# Side-chain replacements in a nanobody directed at a CARD domain-containing protein

A single tryptophan, the only one in the target sequence, sits on a helix at the site examined here. The target is a CARD domain-containing protein from the fish family Serrasalmidae, and the binder is a nanobody of 120 residues. All structures and binding outcomes below are computed from models of the complex, and none is measured.

Target sequence: MVSYLISCCLQSKVFAPKNFVDSIRDQLIQRVSLVMPLADVLKSKEMLQKEAYAIIKAEKTPQDKMRALYDALDTEGRAAKAAFYEALKDQNPHLVKELVNGKIMRNWGQDSACYRKQMLK

Starting nanobody: QVQLVESGGGLVQPGGSLRLSCAASGFTFSGNVMSWVRQAPGEGFEWVSSIDNKGVTLDGDSAKGRFTTSRDDAKNTLYLQMSNLQPEDTGVYYCATPEGPTFDSLIFSWGQGTQVTVSS

A model of the two together, with the target as the first chain:
């Protein structure tokens, strides 16, 4: 009981029903200038197919590279999105912090009804 | 490791005031959004307010007009000034800060809370 309650408090007090990585797609398209270093990490972790990597590399703008990267992430699934987010935090820490802060302010102010529906302990 | 310690709760009569504090350590306080959240007995959690790293506040419906959220980045301390308290404000008040999201959710660290009781 005590162990469950402590674990529940640390995790169950935090709830965000929306997928964060997907929710910041449009901002990453506009604001990330160096997309290939992110793709390189994913390729090295075997989270990105050789063909998808080549498509990303062939795109002419950072915006289109990011669009192609997200297309590949949607195909690869959850593990690839998790690896992408870790690479993003590592390579763009200030941008990630800014986006997290903005989503918190937007979610609490715009989506408080979702939070109030959280299950009672 | 993130540590958040709430204090300043207590028993107060309706119409009264309290000032809550949250002492923070283990992260860069000045860079984080800080939030106040409360839980009434037998109820779910209710967001009270947030304050961003620039001092801009956003208040939930329960806080508008009655509660003021502030921060002192030099002291790593978050504050909630509550006024005109009513019995419905009774509950445990927590401060929270993002630990950072996973790719599909936002996760917050919470303190242990401070009890506020508004009763005649």
């Amino acid at each position: 009981m005590v162990s469950y309650l402590i674990s529940c408090c640390l995790q169950s007090k935090v709830f965000a029903p929306k997928n964060f990585v997907d929710s910041i797609r449009d901002q990453l398209i506009q604001r990330v200038s160096l997309v290939m270093p992110l793709a390189d990490v994913l390729k090295s972790k075997e989270m990105l197919q050789k063909e998808a990597y080549a498509i990303i590399k062939a795109e002419k703008t950072p915006q289109d590279k990011m669009r192609a990267l997200y297309d590949a992430l949607d195909t690869e699934g959850r593990a690839a999105k998790a690896a992408f987010y870790e690479a993003l935090k590592d390579q763009n820490p200030h941008l990630v912090k800014e986006l997290v802060n903005g989503k918190i302010m937007r979610n609490w102010g715009q989506d408080s009804a979702c939070y109030r529906k959280q299950m009672l302990k | 490791q993130v540590q958040l310690v709430e204090s300043g709760g207590g028993l107060v009569q309706p119409g009264g005031s309290l000032r809550l504090s949250c002492a923070a350590s283990g992260f860069t306080f000045s860079g984080n959004v800080m939030s106040w959240v409360r839980q009434a007995p037998g109820e779910g959690f209710e967001w009270v307010s947030s304050i961003d790293n620039k001092g801009v506040t956003l208040d939930g419906d329960s806080a508008k007009g009655r509660f003021t959220t502030s921060r002192d980045d030099a002291k790593n301390t978050l504050y909630l000034q509550m006024s005109n308290l009513q019995p419905e404000d009774t509950g445990v008040y927590y401060c929270a800060t993002p630990e950072g999201p996973t790719f599909d959710s936002l996760i917050f660290s919470w303190g242990q809370g401070t009890q506020v009781t508004v009763s005649s």

Numbering runs sequentially along each chain, without an antibody scheme. Replacements always refer to the nanobody, and target residues are identified as such. Each mutant is built on and compared with the reference, the best design up to that point. The first reference is the starting nanobody, which the model cannot place on the target with confidence.

(1) N32G/F103Y ranks lower than the starting design. It removes an amide side chain from CDR1 and adds a hydroxyl to an aromatic ring in CDR3. Neither design has a dependable placement, so no contact can account for the difference.

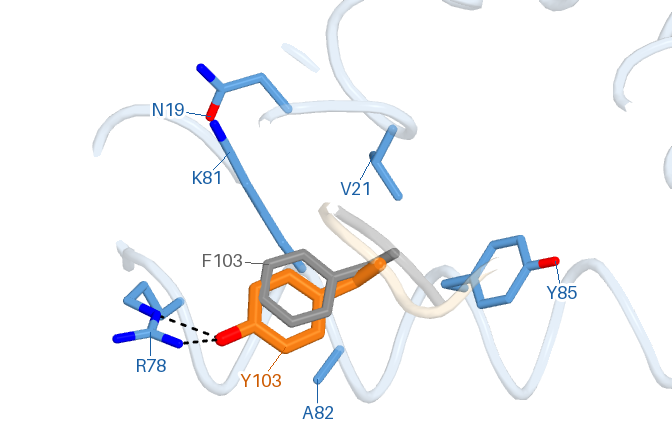
F103Y near target N19, V21, R78, K81, A82 and Y85, with the old side chain in gray, the new one in orange and target residues in blue. Each close-up shows one of several predicted models, with close polar atoms joined by dashes; the text counts only contacts that most of the models share.

(2) F103L/L106Y ranks level with the reference and is not retained. The pair effectively moves an aromatic ring three positions along CDR3, preserving much of the loop's hydrophobic character. The binding geometry remains uncertain.

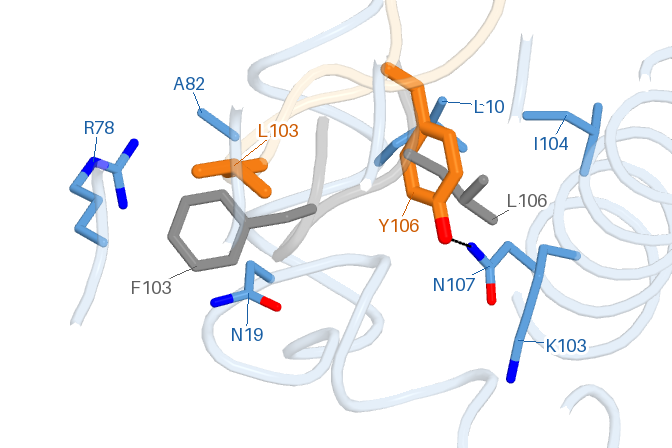
F103L/L106Y with target L10, N19, R78, A82, K103, I104 and N107.

(3) D52Y/I107T is predicted to bind more weakly. CDR2 trades a negative charge for a large ring, and CDR3 acquires a smaller, more polar residue. Without a reliable model of the complex, the cost cannot be assigned to either.

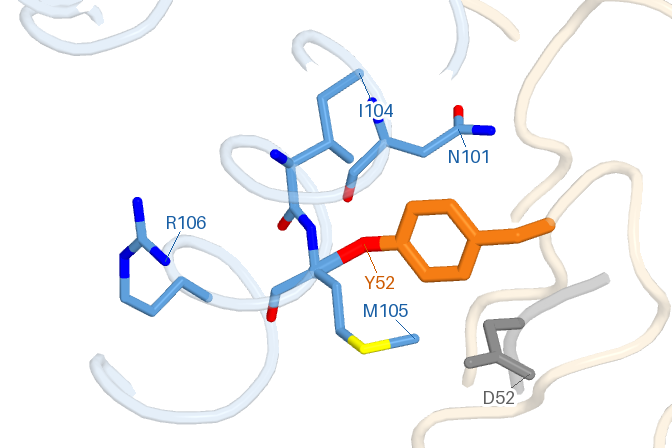
D52Y beside target N101, I104, M105 and R106.

(4) The calculation disfavors T102I/L106N/S109I. Within CDR3, two small hydroxyl-bearing residues become hydrophobic while a leucine becomes polar. This redistribution yields no well-defined interface to interpret.

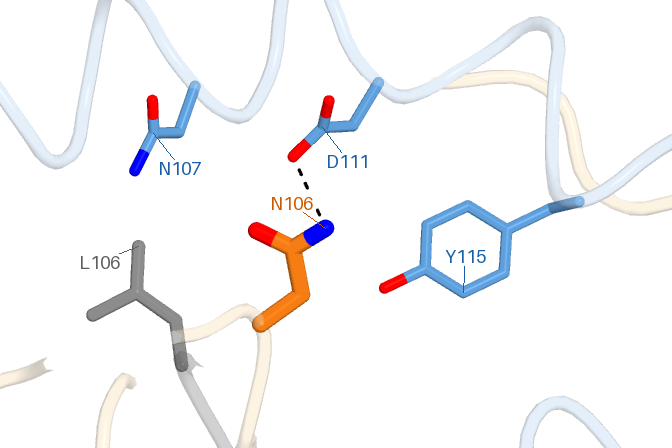
L106N with target N107, D111 and Y115, the old binder superimposed on the new pose.

(5) G31T/F108W also ranks lower. Threonine restricts the CDR1 backbone more than glycine does, and tryptophan enlarges the CDR3 ring. Either could be a burden, but the complex is too uncertain to tell.

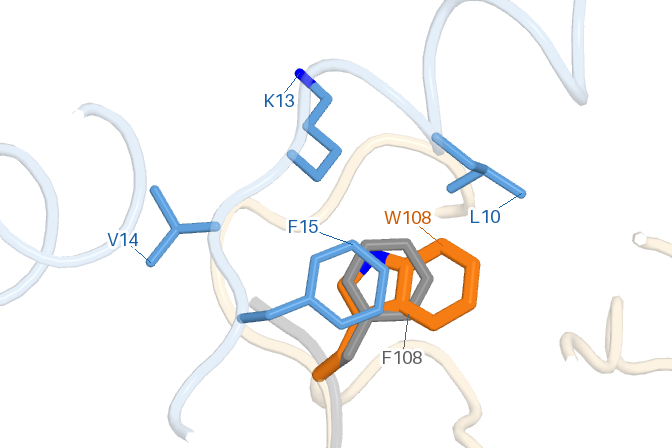
F108W with target L10, K13, V14 and F15, the old binder overlaid on the new pose.

(6) D52V/P101F is predicted to bind worse. Hydrophobic side chains replace a CDR2 charge and a conformationally restrictive CDR3 proline, yet the nanobody still finds no convincing position on the target.

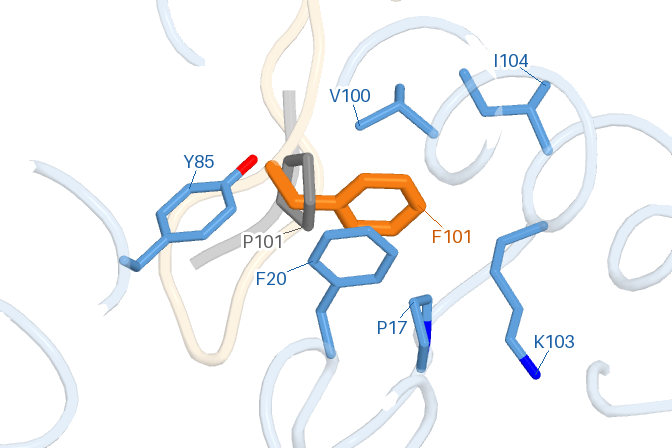
P101F among target P17, F20, Y85, V100, K103 and I104.

(7) S35R/D52G/F108Y ranks below the reference, which remains the starting sequence. The mutant puts a long cationic side chain in CDR1, removes the CDR2 aspartate and adds a hydroxyl in CDR3, with no trustworthy contacts to interpret. Mutants 3, 6 and 7 all lose D52 and all rank lower, hinting that it is useful, although each carries other replacements.

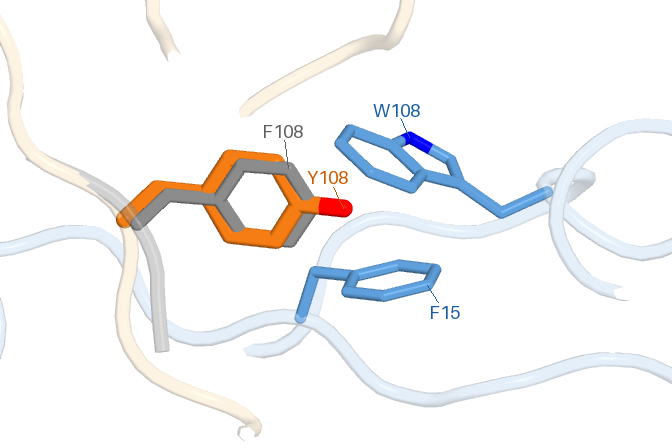
F108Y with target F15 and W108, the old binder superimposed on the new pose.

(8) L58K/L106I/I107E is predicted to bind better and becomes the reference. The model now places the nanobody with confidence. In CDR2, K58 lies against target M105, plausibly using the hydrocarbon portion of its side chain, while I106 in CDR3 packs against target K103 and I104. E107 has no persistent partner. A charge there may suit an exposed position better than isoleucine does, but the three contributions cannot be separated.

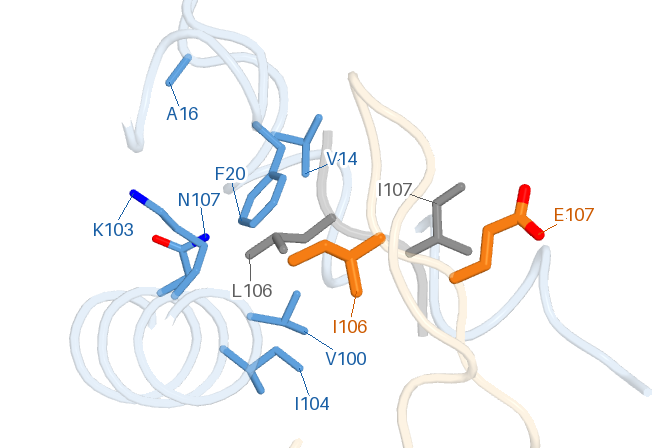
L106I/I107E with target V14, A16, F20, V100, K103, I104 and N107.

(9) N32S/I51Y/K58M ranks lower, and the placement becomes uncertain again. In the reference, N32 hydrogen-bonds to target K97, while I51 grazes target M105 and K58 rests on it. Serine may be too short to preserve the hydrogen bond, and tyrosine may be too large for its position in CDR2.

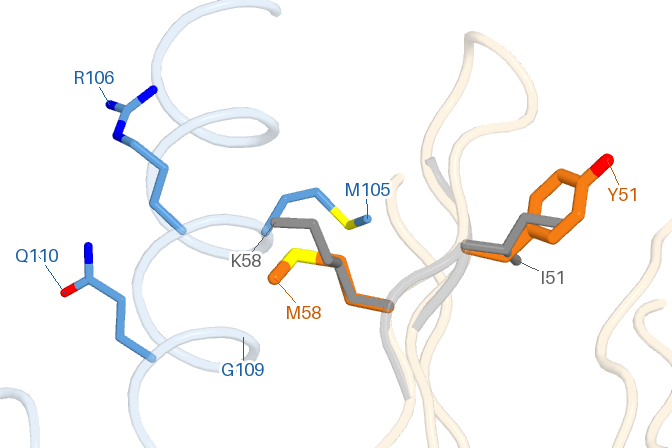
K58M and I51Y with target M105, R106, G109 and Q110, the mutant laid onto the earlier design's pose.

(10) N32I/I51W is likewise disfavored by the calculation and has no reliable pose. An isoleucine side chain cannot hydrogen-bond to target K97, and tryptophan adds bulk where I51 only brushes target M105. Because this mutant and the preceding one both remove N32 and enlarge residue 51, either feature could explain the losses.

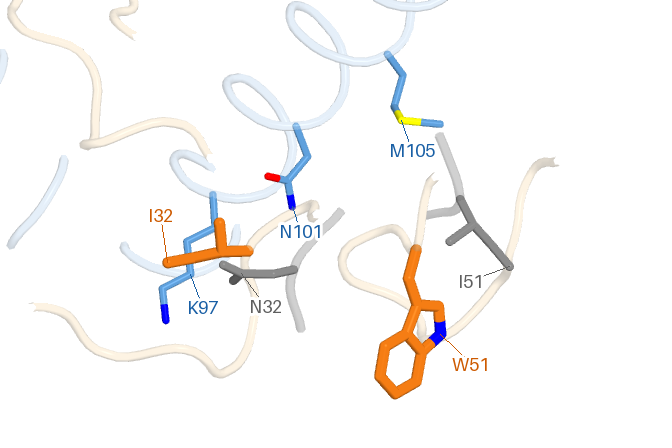
N32I/I51W near target K97, N101 and M105.

(11) T102V/F108R is predicted to bind more weakly. In the reference, T102 only skims target F20 and Y85, whereas F108 packs against target I6 and I104. The mutant cannot be placed with confidence. Introducing a charge against those hydrophobic residues seems the likelier cause, since valine keeps the shape of threonine, though it lacks the hydroxyl.

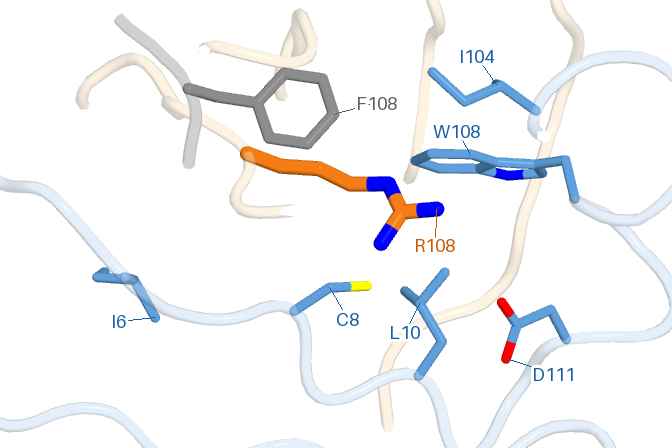
F108R with target I6, C8, L10, I104, W108 and D111.

(12) A96I/P101V leaves the ranking essentially unchanged and is not carried forward. Residue 96 has no steady target contact in either form. P101 packs against target F20, Y85 and V100 and accepts a backbone hydrogen bond from Y85, whereas V101 retains only the V100 contact. As the pose shifts, I106 gains a backbone hydrogen bond with target F15, and F108 packs on the same residue. Meanwhile, I106 leaves target K103 and W110 leaves target I6. These gains and losses may roughly cancel.

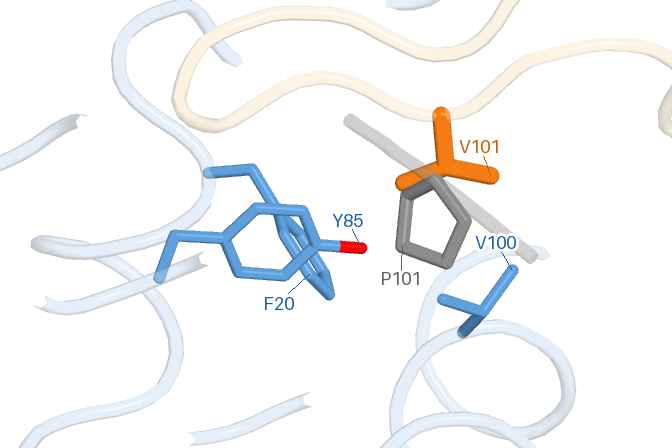
P101V beside target F20, Y85 and V100.

(13) F103I/I106F/F108N ranks lower, with no dependable placement. It alters three CDR3 contact points at once. In the reference, F103 lies against target N19, V21, R78, K81, A82 and Y85, and its backbone pairs with target F20 and V21. I106 and F108 both pack on target I104. As with arginine in mutant 11, a polar residue at 108 may sacrifice useful ring packing, although the other two replacements could also be responsible.

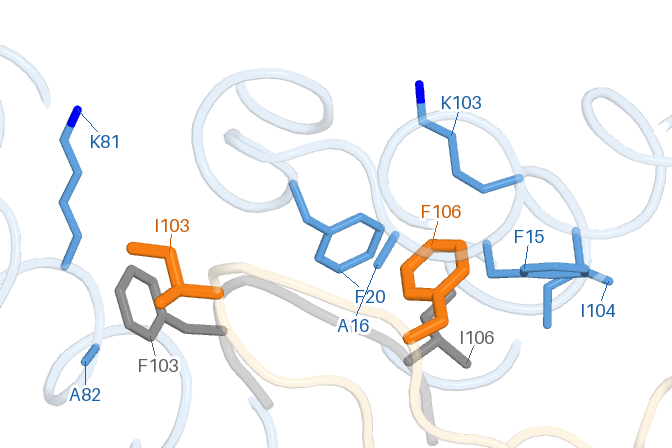
F103I/I106F with target F15, A16, F20, K81, A82, K103 and I104.

(14) P101V/F103N is predicted to bind far more tightly and becomes the new reference. The pose shifts, leaving V101 against target F20 and Y85 without the former hydrogen bond, and N103 only just reaches target R78. Neighboring D104 gives up its salt bridge to target R78 but now packs against target F20 and hydrogen-bonds to its backbone. Since the extensive contacts of F103 disappear, the contacts alone explain the large gain poorly. The two replacements may let CDR3 settle into a more suitable conformation. P101V brought no gain alongside A96I, which points to F103N or to the combination without isolating either.

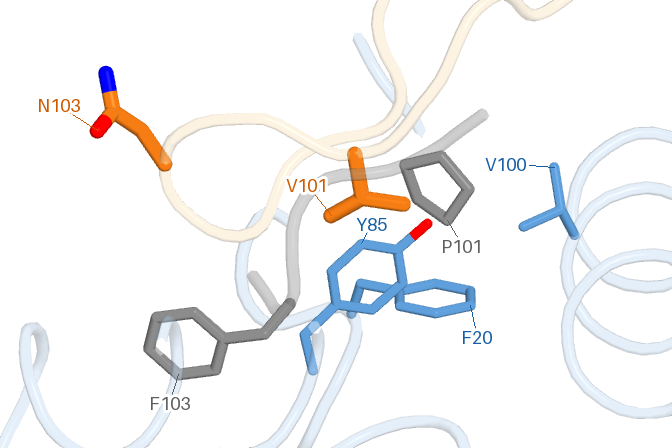
F103N/P101V with target F20, Y85 and V100, the old binder overlaid on the new pose.

(15) S35I/G100E is favored by the calculation, and both replacements are kept. Residue 35 of CDR1 contacts the target's tryptophan, W108, before and after, but isoleucine offers the indole ring more nonpolar surface than serine does. E100 in CDR3 has no stable partner, where glycine had brushed target Y85. In the adjusted pose, framework F45 meets target L10, S50 meets target M105, and the V101 backbone hydrogen-bonds to target Y85. V33 loses a backbone hydrogen bond to target N101, and P98 and V101 leave target V100 and F20, respectively. Better packing on the tryptophan is a plausible source of the gain, though E100 could act through loop shape.

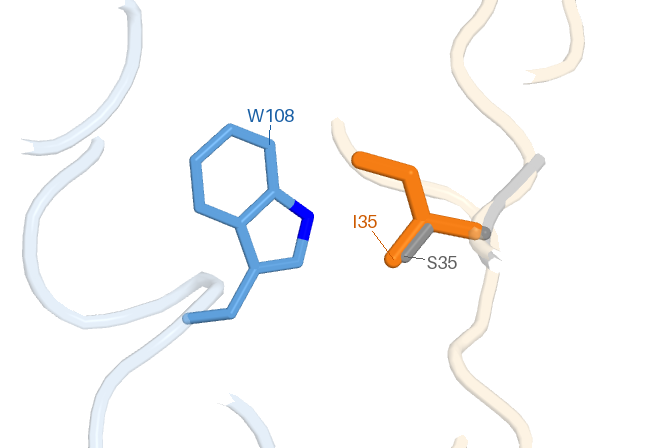
S35I against target W108, the old binder superimposed on the new pose.

(16) V33H/I35V is predicted to bind much worse. V33 packs against N101, I104 and M105 on the target helix, whereas histidine keeps only the latter two. V35 still reaches target W108, with one carbon fewer than isoleucine. The pose moves, and the backbone hydrogen bond of G31 switches from target N101 to K97. These modest differences do not fully explain so large a loss, but they suggest that the helix is sensitive to the size and polarity of the CDR1 residues covering it.

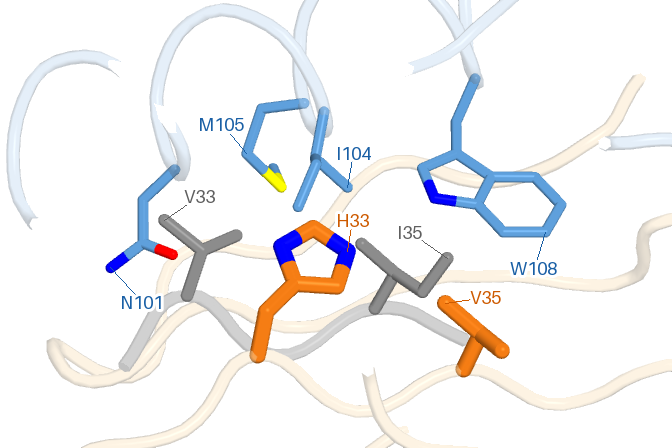
V33H/I35V with target N101, I104, M105 and W108.

(17) S105Y/F108Y ranks higher and is adopted. In CDR3, S105 contacts only target K13, while Y105 extends to target F15 as well. Y108 preserves the phenylalanine's packing on target W108, adds a hydrogen bond to that residue and also packs on target V14. Its backbone pairs with target S12, and that of I106 now pairs with target V14, so the loop appears to run along the target's short strand. Framework V37 also meets target W108, and N53 hydrogen-bonds to target N101. F108Y was part of the lower-ranked mutant 7, so its value may depend on the surrounding sequence, and here its effect cannot be separated from that of S105Y.

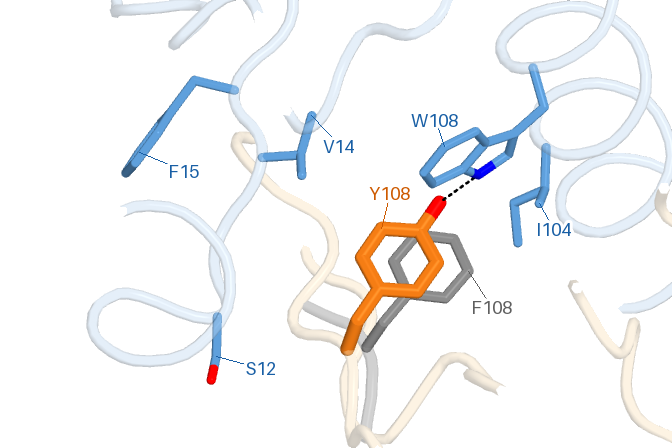
F108Y with target S12, V14, F15, I104 and W108.

Mutant 17 is the best design overall. It carries S35I/L58K/G100E/P101V/F103N/S105Y/L106I/I107E/F108Y, has a confidently modeled interface and ranks far above the starting nanobody.

Final nanobody: QVQLVESGGGLVQPGGSLRLSCAASGFTFSGNVMIWVRQAPGEGFEWVSSIDNKGVTKDGDSAKGRFTTSRDDAKNTLYLQMSNLQPEDTGVYYCATPEEVTNDYIEYSWGQGTQVTVSS

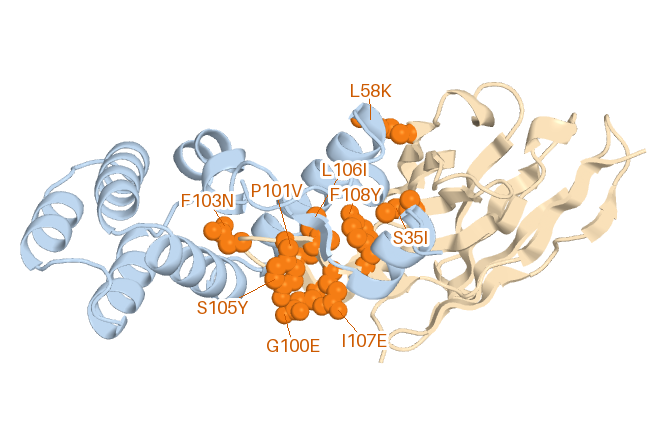
The whole final complex, with the target in pale blue, the binder in pale orange and side chains that differ from the start as orange spheres.

The predictions favor a binder that covers the target helix bearing I104, M105 and W108 with largely nonpolar surface. In the final model, I35, V37, W47, Y108 and W110 of the nanobody surround the target's tryptophan, while V33, S50, D52 and K58 lie against target M105. Branched aliphatic residues appear to suit binder positions 33, 35 and 106, and tyrosine at 108 supplies both a ring and a hydrogen bond. Polar partners complete this face, with N32 bonding to target K97, and N53 and the G31 backbone to target N101.

Along CDR3, the predictions favor backbone pairing with target S12, V14 and F20, together with an aromatic residue at 105 beside target K13 and F15. Valine at 101 and asparagine at 103 are favored as a pair. In the final model, N103 hydrogen-bonds to target N19 and the backbone of F20 and V21, and D104 again forms a salt bridge with target R78.

The calculation disfavors mutants with arginine or asparagine at binder position 108, histidine at 33 combined with a smaller residue at 35, a large aromatic residue at 51 combined with loss of N32, or loss of D52. Because every mutant combines replacements, these are inferred preferences rather than isolated effects.